# Nanobody variants against a nitroreductase domain-containing protein

The target is a nitroreductase domain-containing protein from Actinomycetota, and the sequence used may represent only one domain. The site combines strand residues with neighbouring loops and helices, presenting backbone groups, nonpolar surface and charged side chains.

Target sequence: MGWFRRRRREARVAREDRQVPDALRDHLTHFVATRRGVEAWVEQPTSFNKPSLLLVAADGESTRRGLPSAAYGYEFAARCNIPCYDAGVVPYPKRMREYGLRAKRARQ

Starting nanobody (VHH) sequence: EVQLVESGGGVVQPGRSLRLSCAASGFSISNNFMHWVRQAPGKGLEWIGNIDQDGDTSYNPSLKSLVTISRDDSTNTLYLQMNSLRAEDTAIYYCARLITVRADGTITAASWGKGTLVTVSS

The predicted pose of the binder on its target:
């Protein structure tokens, strides 16, 4: 299947993917596909940090990955049909903090 | 076709409560993130909060103690309960599906309602 430009080889049609490791995309996609109620926060770069995407599931479990650009984060969320927020405008959800507290207590 | 119709707005005295409704058609609200957003006169859009597919809610911290979002899946209706209303809560209130909030304050959505006006006036 596929035409000759593919992953390796899907190369040229996937120009935006050249700047994004398969591991990054696969991780984010897997998180969205295996959890319920995922929302996305785009974290703009600082002088010390690259932009990043924080995904938070309905139960508060989260994952964070560095991005090649903030635009990639918005485009990823759109492809997954999930809401996407700038972290400087929309605060992180309470459920994420509560998840961390439950996980910490369960260890004790 | 996809439609969102807000209702329940009107003139209300400060300190009172009001419940807004958003009747959805063309999709199930239980399968979507649903949001409330408002626009005060002369201001930009302000995100109020959302409810996810499992019924869990998140709110703008400045409004968290004043608002509650709920839904009734059997009537496909989203609700916004507002308590202790103040003059600064005067705005057009919109419900929306799959919202994006960008750094410059731009809010876009896959679907918007037409809005319902709430005026808080003594």
């Amino acid at each position: 299947m596929g035409w000759f430009r593919r992953r390796r080889r899907e190369a040229r049609v996937a120009r935006e993917d050249r700047q994004v490791p398969d591991a990054l995309r696969d991780h984010l996609t897997h998180f969205v596909a295996t959890r319920r109620g995922v929302e996305a926060w785009v974290e703009q770069p600082t002088s010390f940090n690259k932009p990043s995407l924080l995904l938070v599931a309905a139960d508060g479990e989260s994952t964070r990955r560095g991005l090649p650009s903030a635009a990639y984060g918005y485009e990823f969320a759109a492809r997954c049909n999930i809401p996407c927020y700038d972290a400087g405008v929309v605060p992180y959800p309470k459920r994420m903090r509560e998840y961390g507290l439950r996980a910490k207590r369960a260890r004790q | 076709e996809v439609q969102l119709v807000e209702s329940g707005g009107g003139v209300v005295q400060p300190g009172r409560s009001l419940r807004l409704s958003c009747a959805a058609s063309g999709f199930s609200i239980s399968n979507n993130f649903m949001h409330w957003v408002r626009q005060a006169p002369g201001k930009g859009l302000e995100w109020i909060g959302n409810i996810d597919q499992d019924g869990d809610t998140s709110y703008n911290p400045s409004l968290k103690s004043l608002v509650t979002i709920s839904r009734d899946d059997s009537t496909n209706t989203l609700y916004l309960q507002m308590n202790s209303l103040r003059a600064e809560d005067t705005a057009i209130y919109y419900c929306a599906r799959l919202i994006t909030v960008r750094a410059d304050g731009t809010i876009t959505a896959a679907s918007w309602g037409k809005g319902t006006l709430v005026t808080v006036s003594s």

All structures and changes in binding described here are predicted, not measured. Numbering is sequential along each chain and follows no antibody scheme. Each step makes replacements in the binder and is compared with the template, the best design up to that point.

## CDR3 and the CDR2 rim

Step 1 introduces L98K/T100P in CDR3, where L98 rests against target N81, I82 and P83, and T100 against target Y74. Carrying this pair, the nanobody is predicted to be a far weaker binder than the template. No reliable complex emerges. Lysine may bring charge into a largely nonpolar contact, and proline may distort the loop, but their effects cannot be separated.

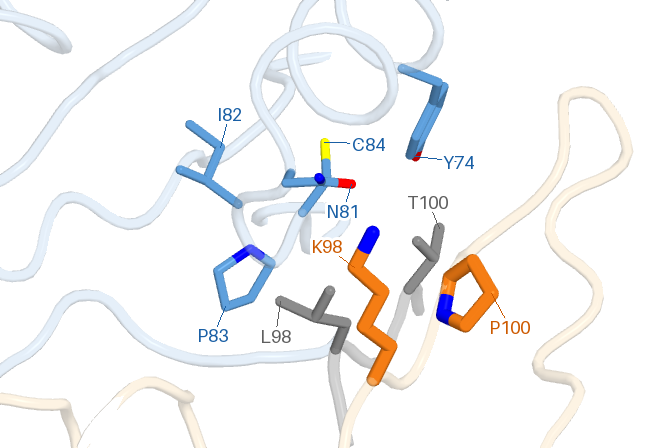
L98K/T100P is overlaid on the earlier pose near target Y74 and N81 to C84, with old side chains gray, new ones orange and target residues blue. Dashes in these pictures mark polar contacts in a single prediction; the text follows the consensus of the predictions, so the two can differ.

Step 2 makes D54S/S58D in CDR2. D54 forms a salt bridge with target R36, while S58 only grazes target P93. In the model, the pair leaves the binder about as sticky as before, and the template is kept. S54 has no steady partner and D58 still grazes P93, suggesting that the salt bridge is dispensable.

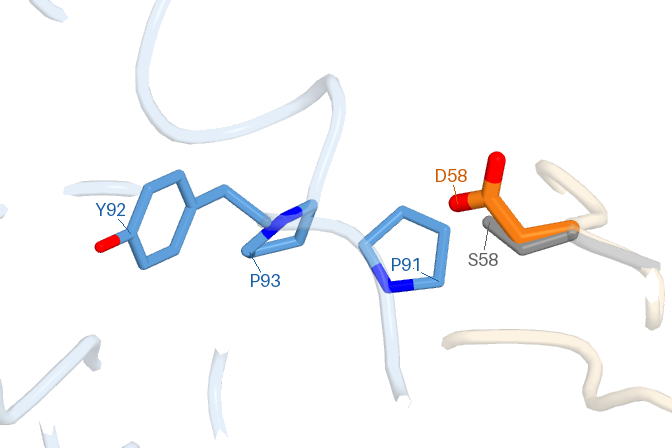
S58D is shown near target P91, Y92 and P93, with the old binder overlaid on the new pose.

Step 3 combines L98N/V101N. L98 lies on target N81 to P83, while V101 forms backbone hydrogen bonds with target C84 and D86 and nestles against Y85, V89 and V90. Computed against the template, the outcome is strongly negative for binding. The variant cannot be placed with confidence, plausibly because polar amides substitute poorly for aliphatic packing.

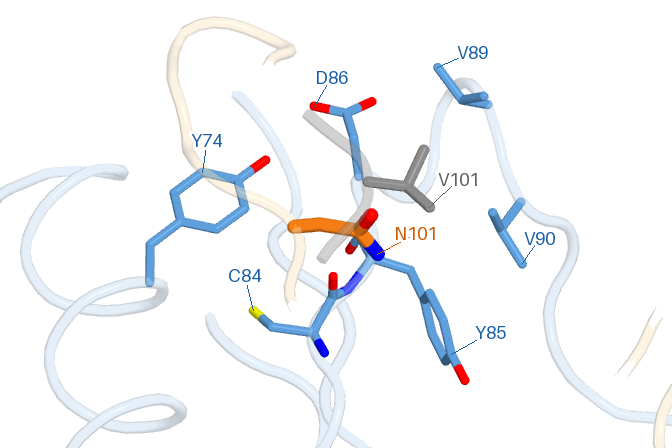
V101N is overlaid on the earlier pose beside target C84 to D86, V89 and V90.

Step 4 tests S58N/V101L, changing the serine near target P93 and the valine against target Y85, V89 and V90. Relative to the template, it is predicted to bind far worse. N58 reaches target P91, and L101 keeps the backbone bonds but packs only against V89. Binder N50 and D54 lose their bonds to target E39 and R36, and F33 leaves target G37. The longer leucine may displace the binder, although it is not tested alone.

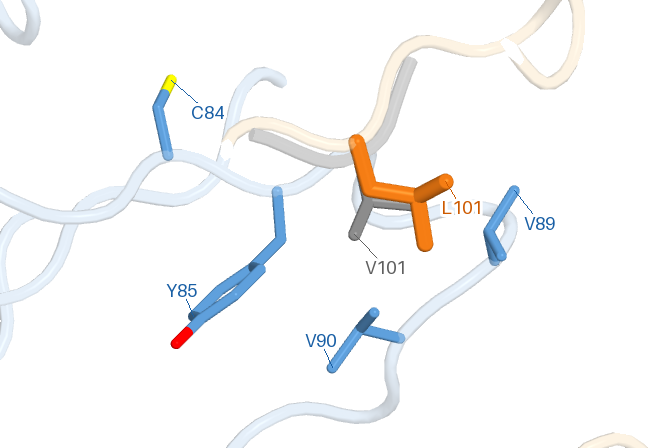
V101L is shown with target C84, Y85, V89 and V90.

## The target strand and its flanks

Step 5 makes I99V, shortening a residue that bonds to the backbone of target C84 and leans on Y85. With I99V, the binder is expected to bind more tightly, and this variant becomes the template. V99 keeps the backbone bond without the Y85 contact, and the backbone of binder V101 gains a hydrogen bond to target Y74. Valine retains the β-branching that suits strand pairing, and its smaller size may let the loop settle better.

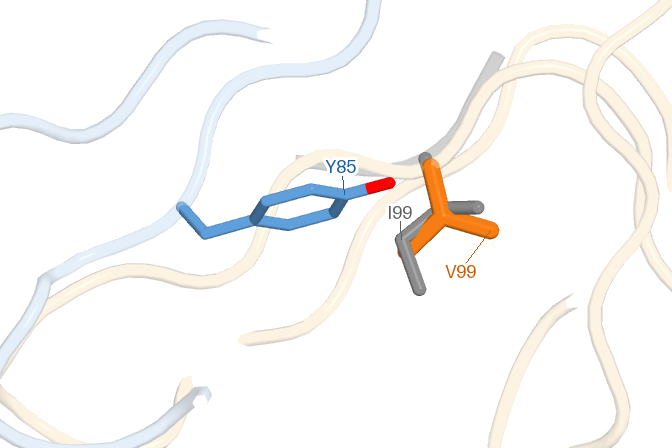
I99V is shown beside target Y85.

Step 6 introduces V101Y/R102Y. V101 occupies the target's Y85/V89/V90 patch, and R102 lies against target Y74. Scored against the new template, the variant's predicted binding is far worse. No dependable arrangement is found, so crowding by the aromatic rings is only a possible explanation.

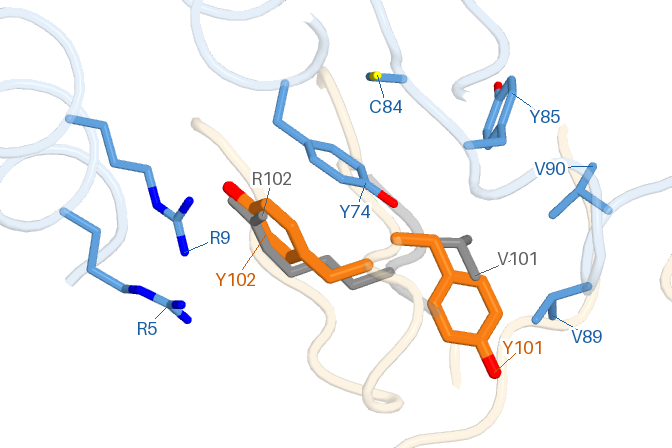
V101Y/R102Y is shown with target residues including Y74, Y85, V89 and V90.

Step 7 changes only the valine on that patch, as V101F. Carrying it, the nanobody is expected to be a far weaker binder. F101 still touches the patch but loses the backbone bond to target D86. Binder W47 gains target V89, while F33, L98 and T100 lose target G37, N81 and Y74, respectively. Hydrophobicity alone appears insufficient, since the ring seems too large to preserve the strand pairing.

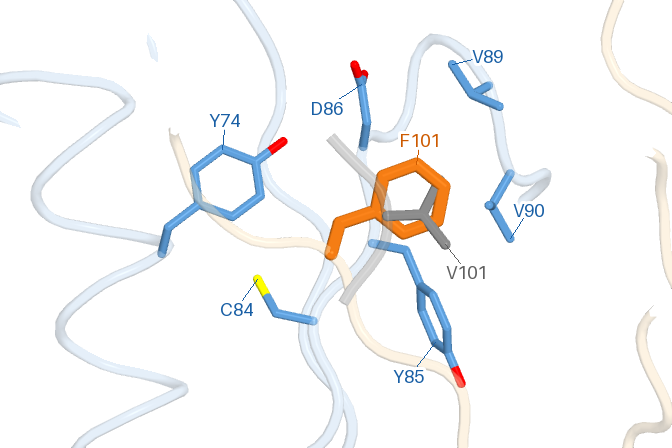
V101F is shown with target Y74, C84 to D86, V89 and V90.

Step 8 pairs F33L/V101A, altering the same valine and a CDR1 ring that covers target G37, E39 and P83. In the model, this renders the binder much less sticky. L33 touches only E39, and A101 keeps its bonds to target C84 and D86 but loses its packing and the Y74 bond. Alanine probably underfills the patch, though F33L may contribute.

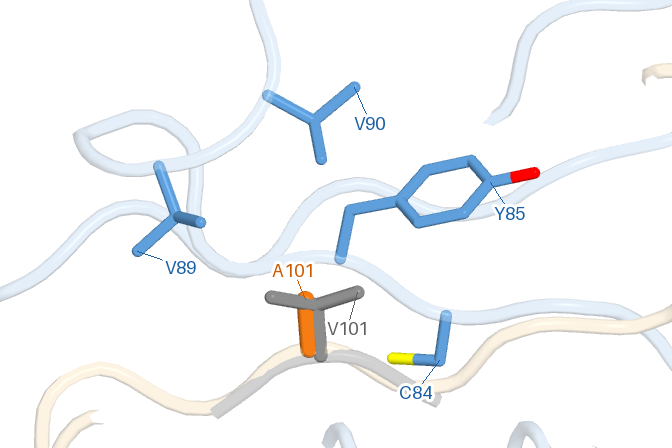
V101A is shown with target C84, Y85, V89 and V90.

## CDR2 and the surface around target Y74

Step 9 makes N50F/D54Y. In this template, N50 brushes target E39 and Y85, and D54 pairs with target R36. The computed outcome is negative for binding. F50 and Y54 rest against E39 and R36, respectively, but the salt bridge from binder D52 to target R95 disappears, as do hydrogen bonds from H35 to target Y85 and V101 to target Y74. The added packing apparently fails to repay the lost polar interactions.

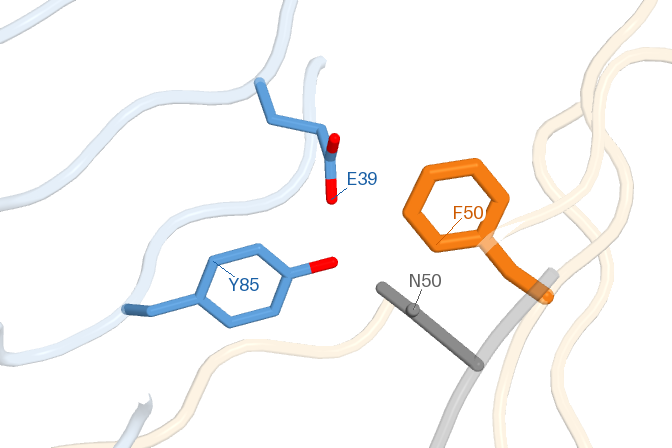
N50F is shown with target E39 and Y85.

Step 10 tests V99A/R102W, at residues that bond to target C84 and lean on target Y74, respectively. Relative to the template, it is predicted to bind worse. The binder shifts: the A99 backbone bonds to target R64, and W102 meets target Y92, M96 and R97. Binder F33 and H35 lose target E39 and Y85, suggesting that the new contacts come at the expense of the original site.

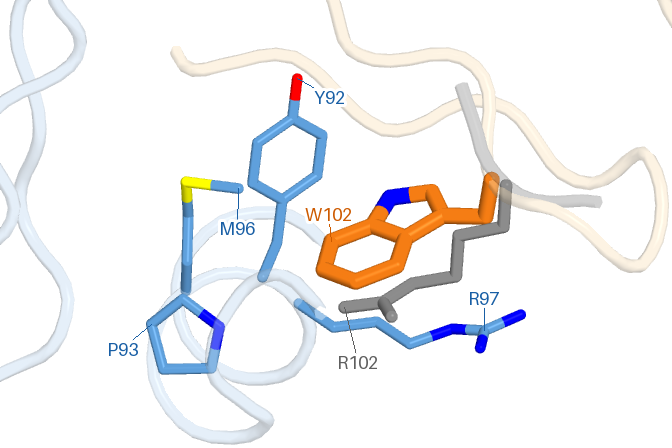
R102W is shown near target Y92, P93, M96 and R97, with the old binder overlaid on the new pose.

Step 11 isolates R102W, replacing the arginine beside target Y74. With it, the binder is expected to bind far less tightly. W102 still touches Y74, but the pose moves and binder V101 loses its bond to that tyrosine. A rigid indole may fit less well than flexible arginine, and the loss in step 10 evidently need not come from V99A.

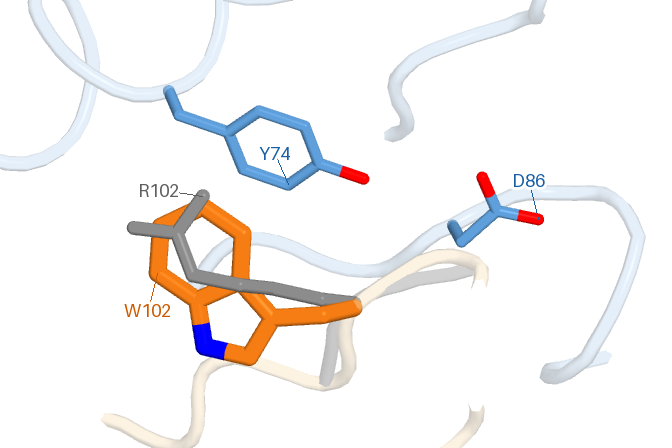
R102W is shown with target Y74 and D86.

Step 12 combines D52E/R102I, changing the partners of target R95 and Y74. Scored against the template, its predicted binding is far worse. E52 gives up the salt bridge and, with binder D54, meets target A58, while W47 leaves target P91. I102 stays against Y74, but V101 no longer bonds to it. Keeping the charge at 52 does not preserve the bridge here, although either replacement could be responsible.

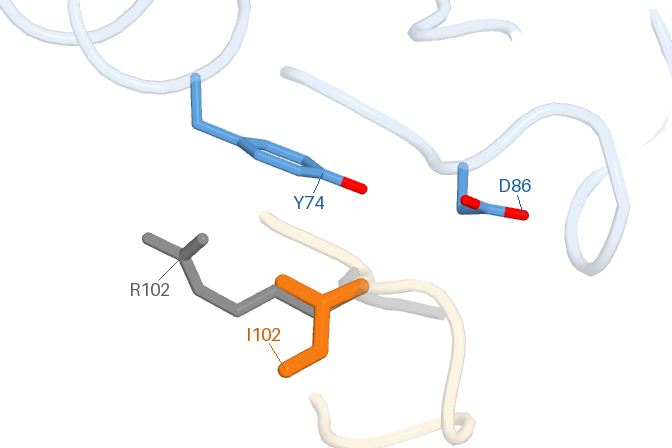
R102I is shown with target Y74 and D86.

## CDR3 and the adjoining CDR1 face

Step 13 makes V99M at the residue paired with target C84. Carrying V99M, the nanobody is predicted to be a far weaker binder. The backbone bond persists, binder D56 gains a salt bridge to target K94 and W47 reaches target V89, but F33 and L98 lose target G37 and N81. The long, unbranched methionine may seat the loop poorly despite the added contacts.

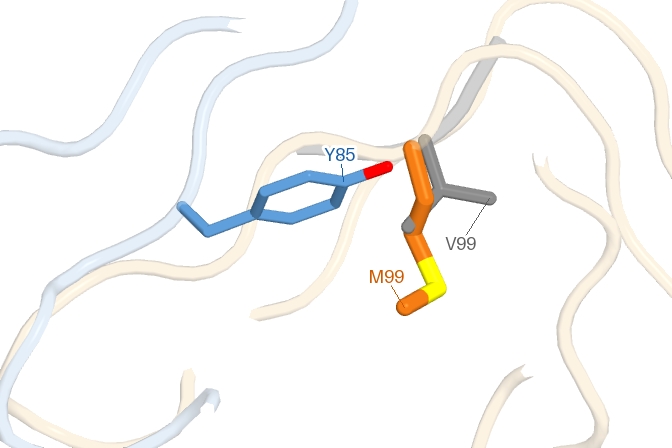
V99M is shown beside target Y85.

Step 14 introduces L98Y/R102Y, where the template touches target N81 and Y74. In the model, the pair makes the binder much less sticky. No trustworthy complex is available to explain this, though both rings may be hard to accommodate beside the paired backbone.

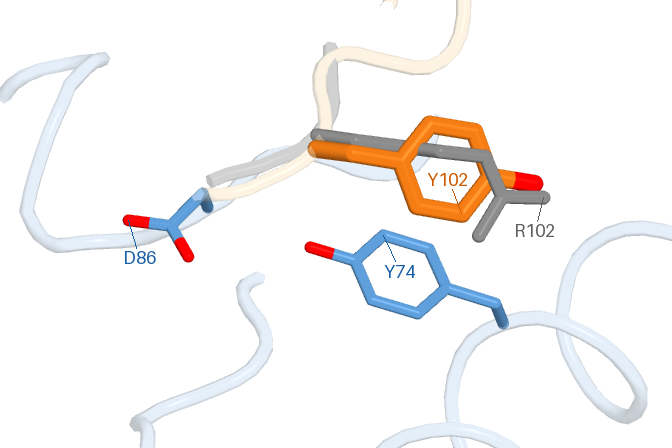
R102Y is shown with target Y74 and D86.

Step 15 tests V101E, replacing the valine against target Y85, V89 and V90. Computed against the template, the outcome is strongly negative for binding. The binder finds no well-defined position. Burying a carboxylate on a nonpolar patch, near target D86, is likely to be costly.

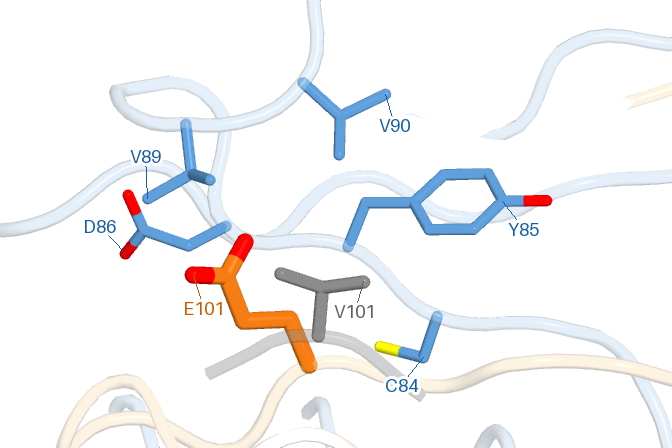
V101E is overlaid on the earlier pose beside target C84 to D86, V89 and V90.

Step 16 makes H35M/R102H. H35 both contacts and hydrogen-bonds to target Y85, while R102 lies on target Y74. Relative to the template, the variant is predicted to bind far worse. M35 only skims Y85, and although H102 touches Y74, the bond from binder V101 to that tyrosine is lost. Either missing hydrogen bond could contribute.

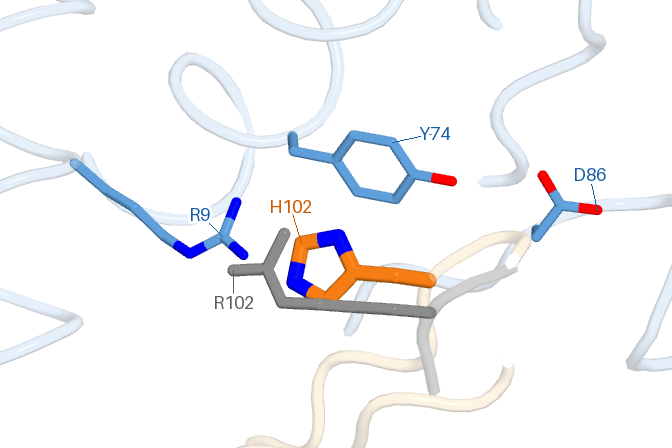
R102H is shown with target R9, Y74 and D86.

Step 17 pairs F33D/V101S, replacing the ring over target G37, E39 and P83 and the valine on the nonpolar patch. With these replacements, the binder is expected to bind far less tightly. Its placement is uncertain. Aspartate might repel target E39, and serine is probably too small and polar for the patch.

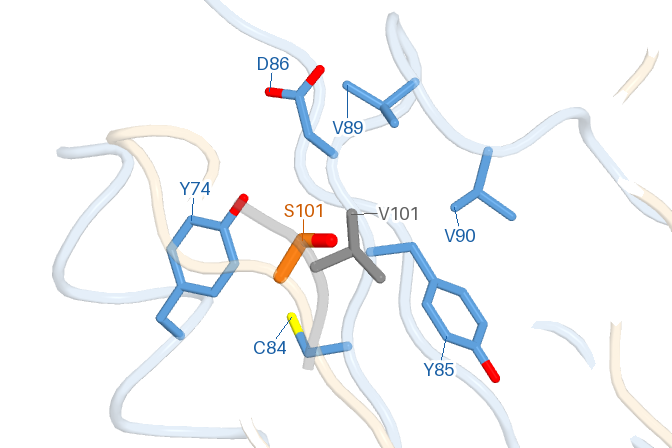
V101S is overlaid on the earlier pose near target Y74, Y85, V89 and V90.

Step 18 combines F33P/D104S. F33 covers target G37, E39 and P83, whereas D104 in CDR3 has no stable target contact. Scored against the template, the variant's predicted binding is better, and both replacements are kept. P33 touches only E39, and S104 remains without a partner, so these contacts do not explain the gain. Proline may stiffen CDR1, or removing a negative charge may help, but neither replacement is tested alone.

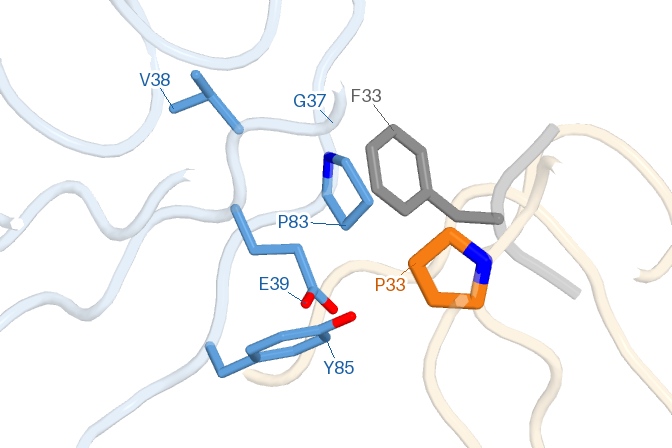
F33P is shown with target G37, V38, E39, P83 and Y85.

## The whole interface

The best design carries F33P/I99V/D104S. It is predicted to bind far better than the starting nanobody, with a confidently modelled interface.

Final sequence: EVQLVESGGGVVQPGRSLRLSCAASGFSISNNPMHWVRQAPGKGLEWIGNIDQDGDTSYNPSLKSLVTISRDDSTNTLYLQMNSLRAEDTAIYYCARLVTVRASGTITAASWGKGTLVTVSS

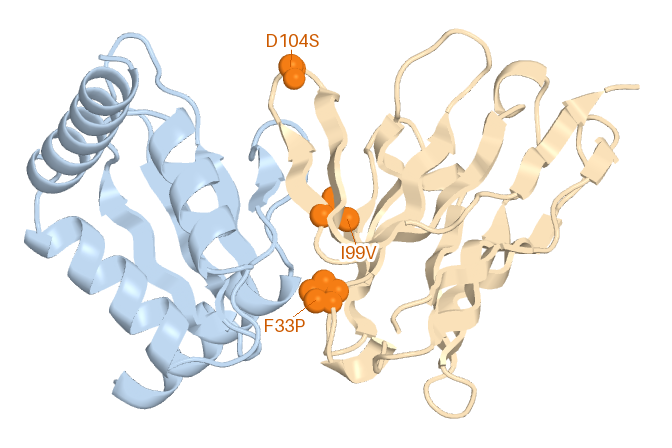
The final complex is shown with the target pale blue, the binder pale orange and side chains that differ from the start as orange spheres.

The predictions favor a CDR3 that pairs its backbone with target C84 and D86 through binder positions 99 and 101, with compact, β-branched valine at both. V101 also fits against target Y85, V89 and V90, and every variant with a larger, smaller or polar residue there is predicted to fare far worse. Nearby, the favored design keeps L98 against target N81, and T100 and R102 against target Y74. Arginine may help preserve the bond from V101 to that tyrosine.

Around this core, the predictions favor retaining H35 as a hydrogen-bond partner for target Y85, aromatic W47 on target V90 and P91, and acidic D52 opposite target R95, although none is varied alone. Positions 54 and 58 appear more tolerant, and proline at 33 is favored in combination with serine at 104. The predictions argue against methionine at 99, charge or bulk at 101, aromatic rings at 102, and added packing that sacrifices the hydrogen bonds to target Y74 and Y85.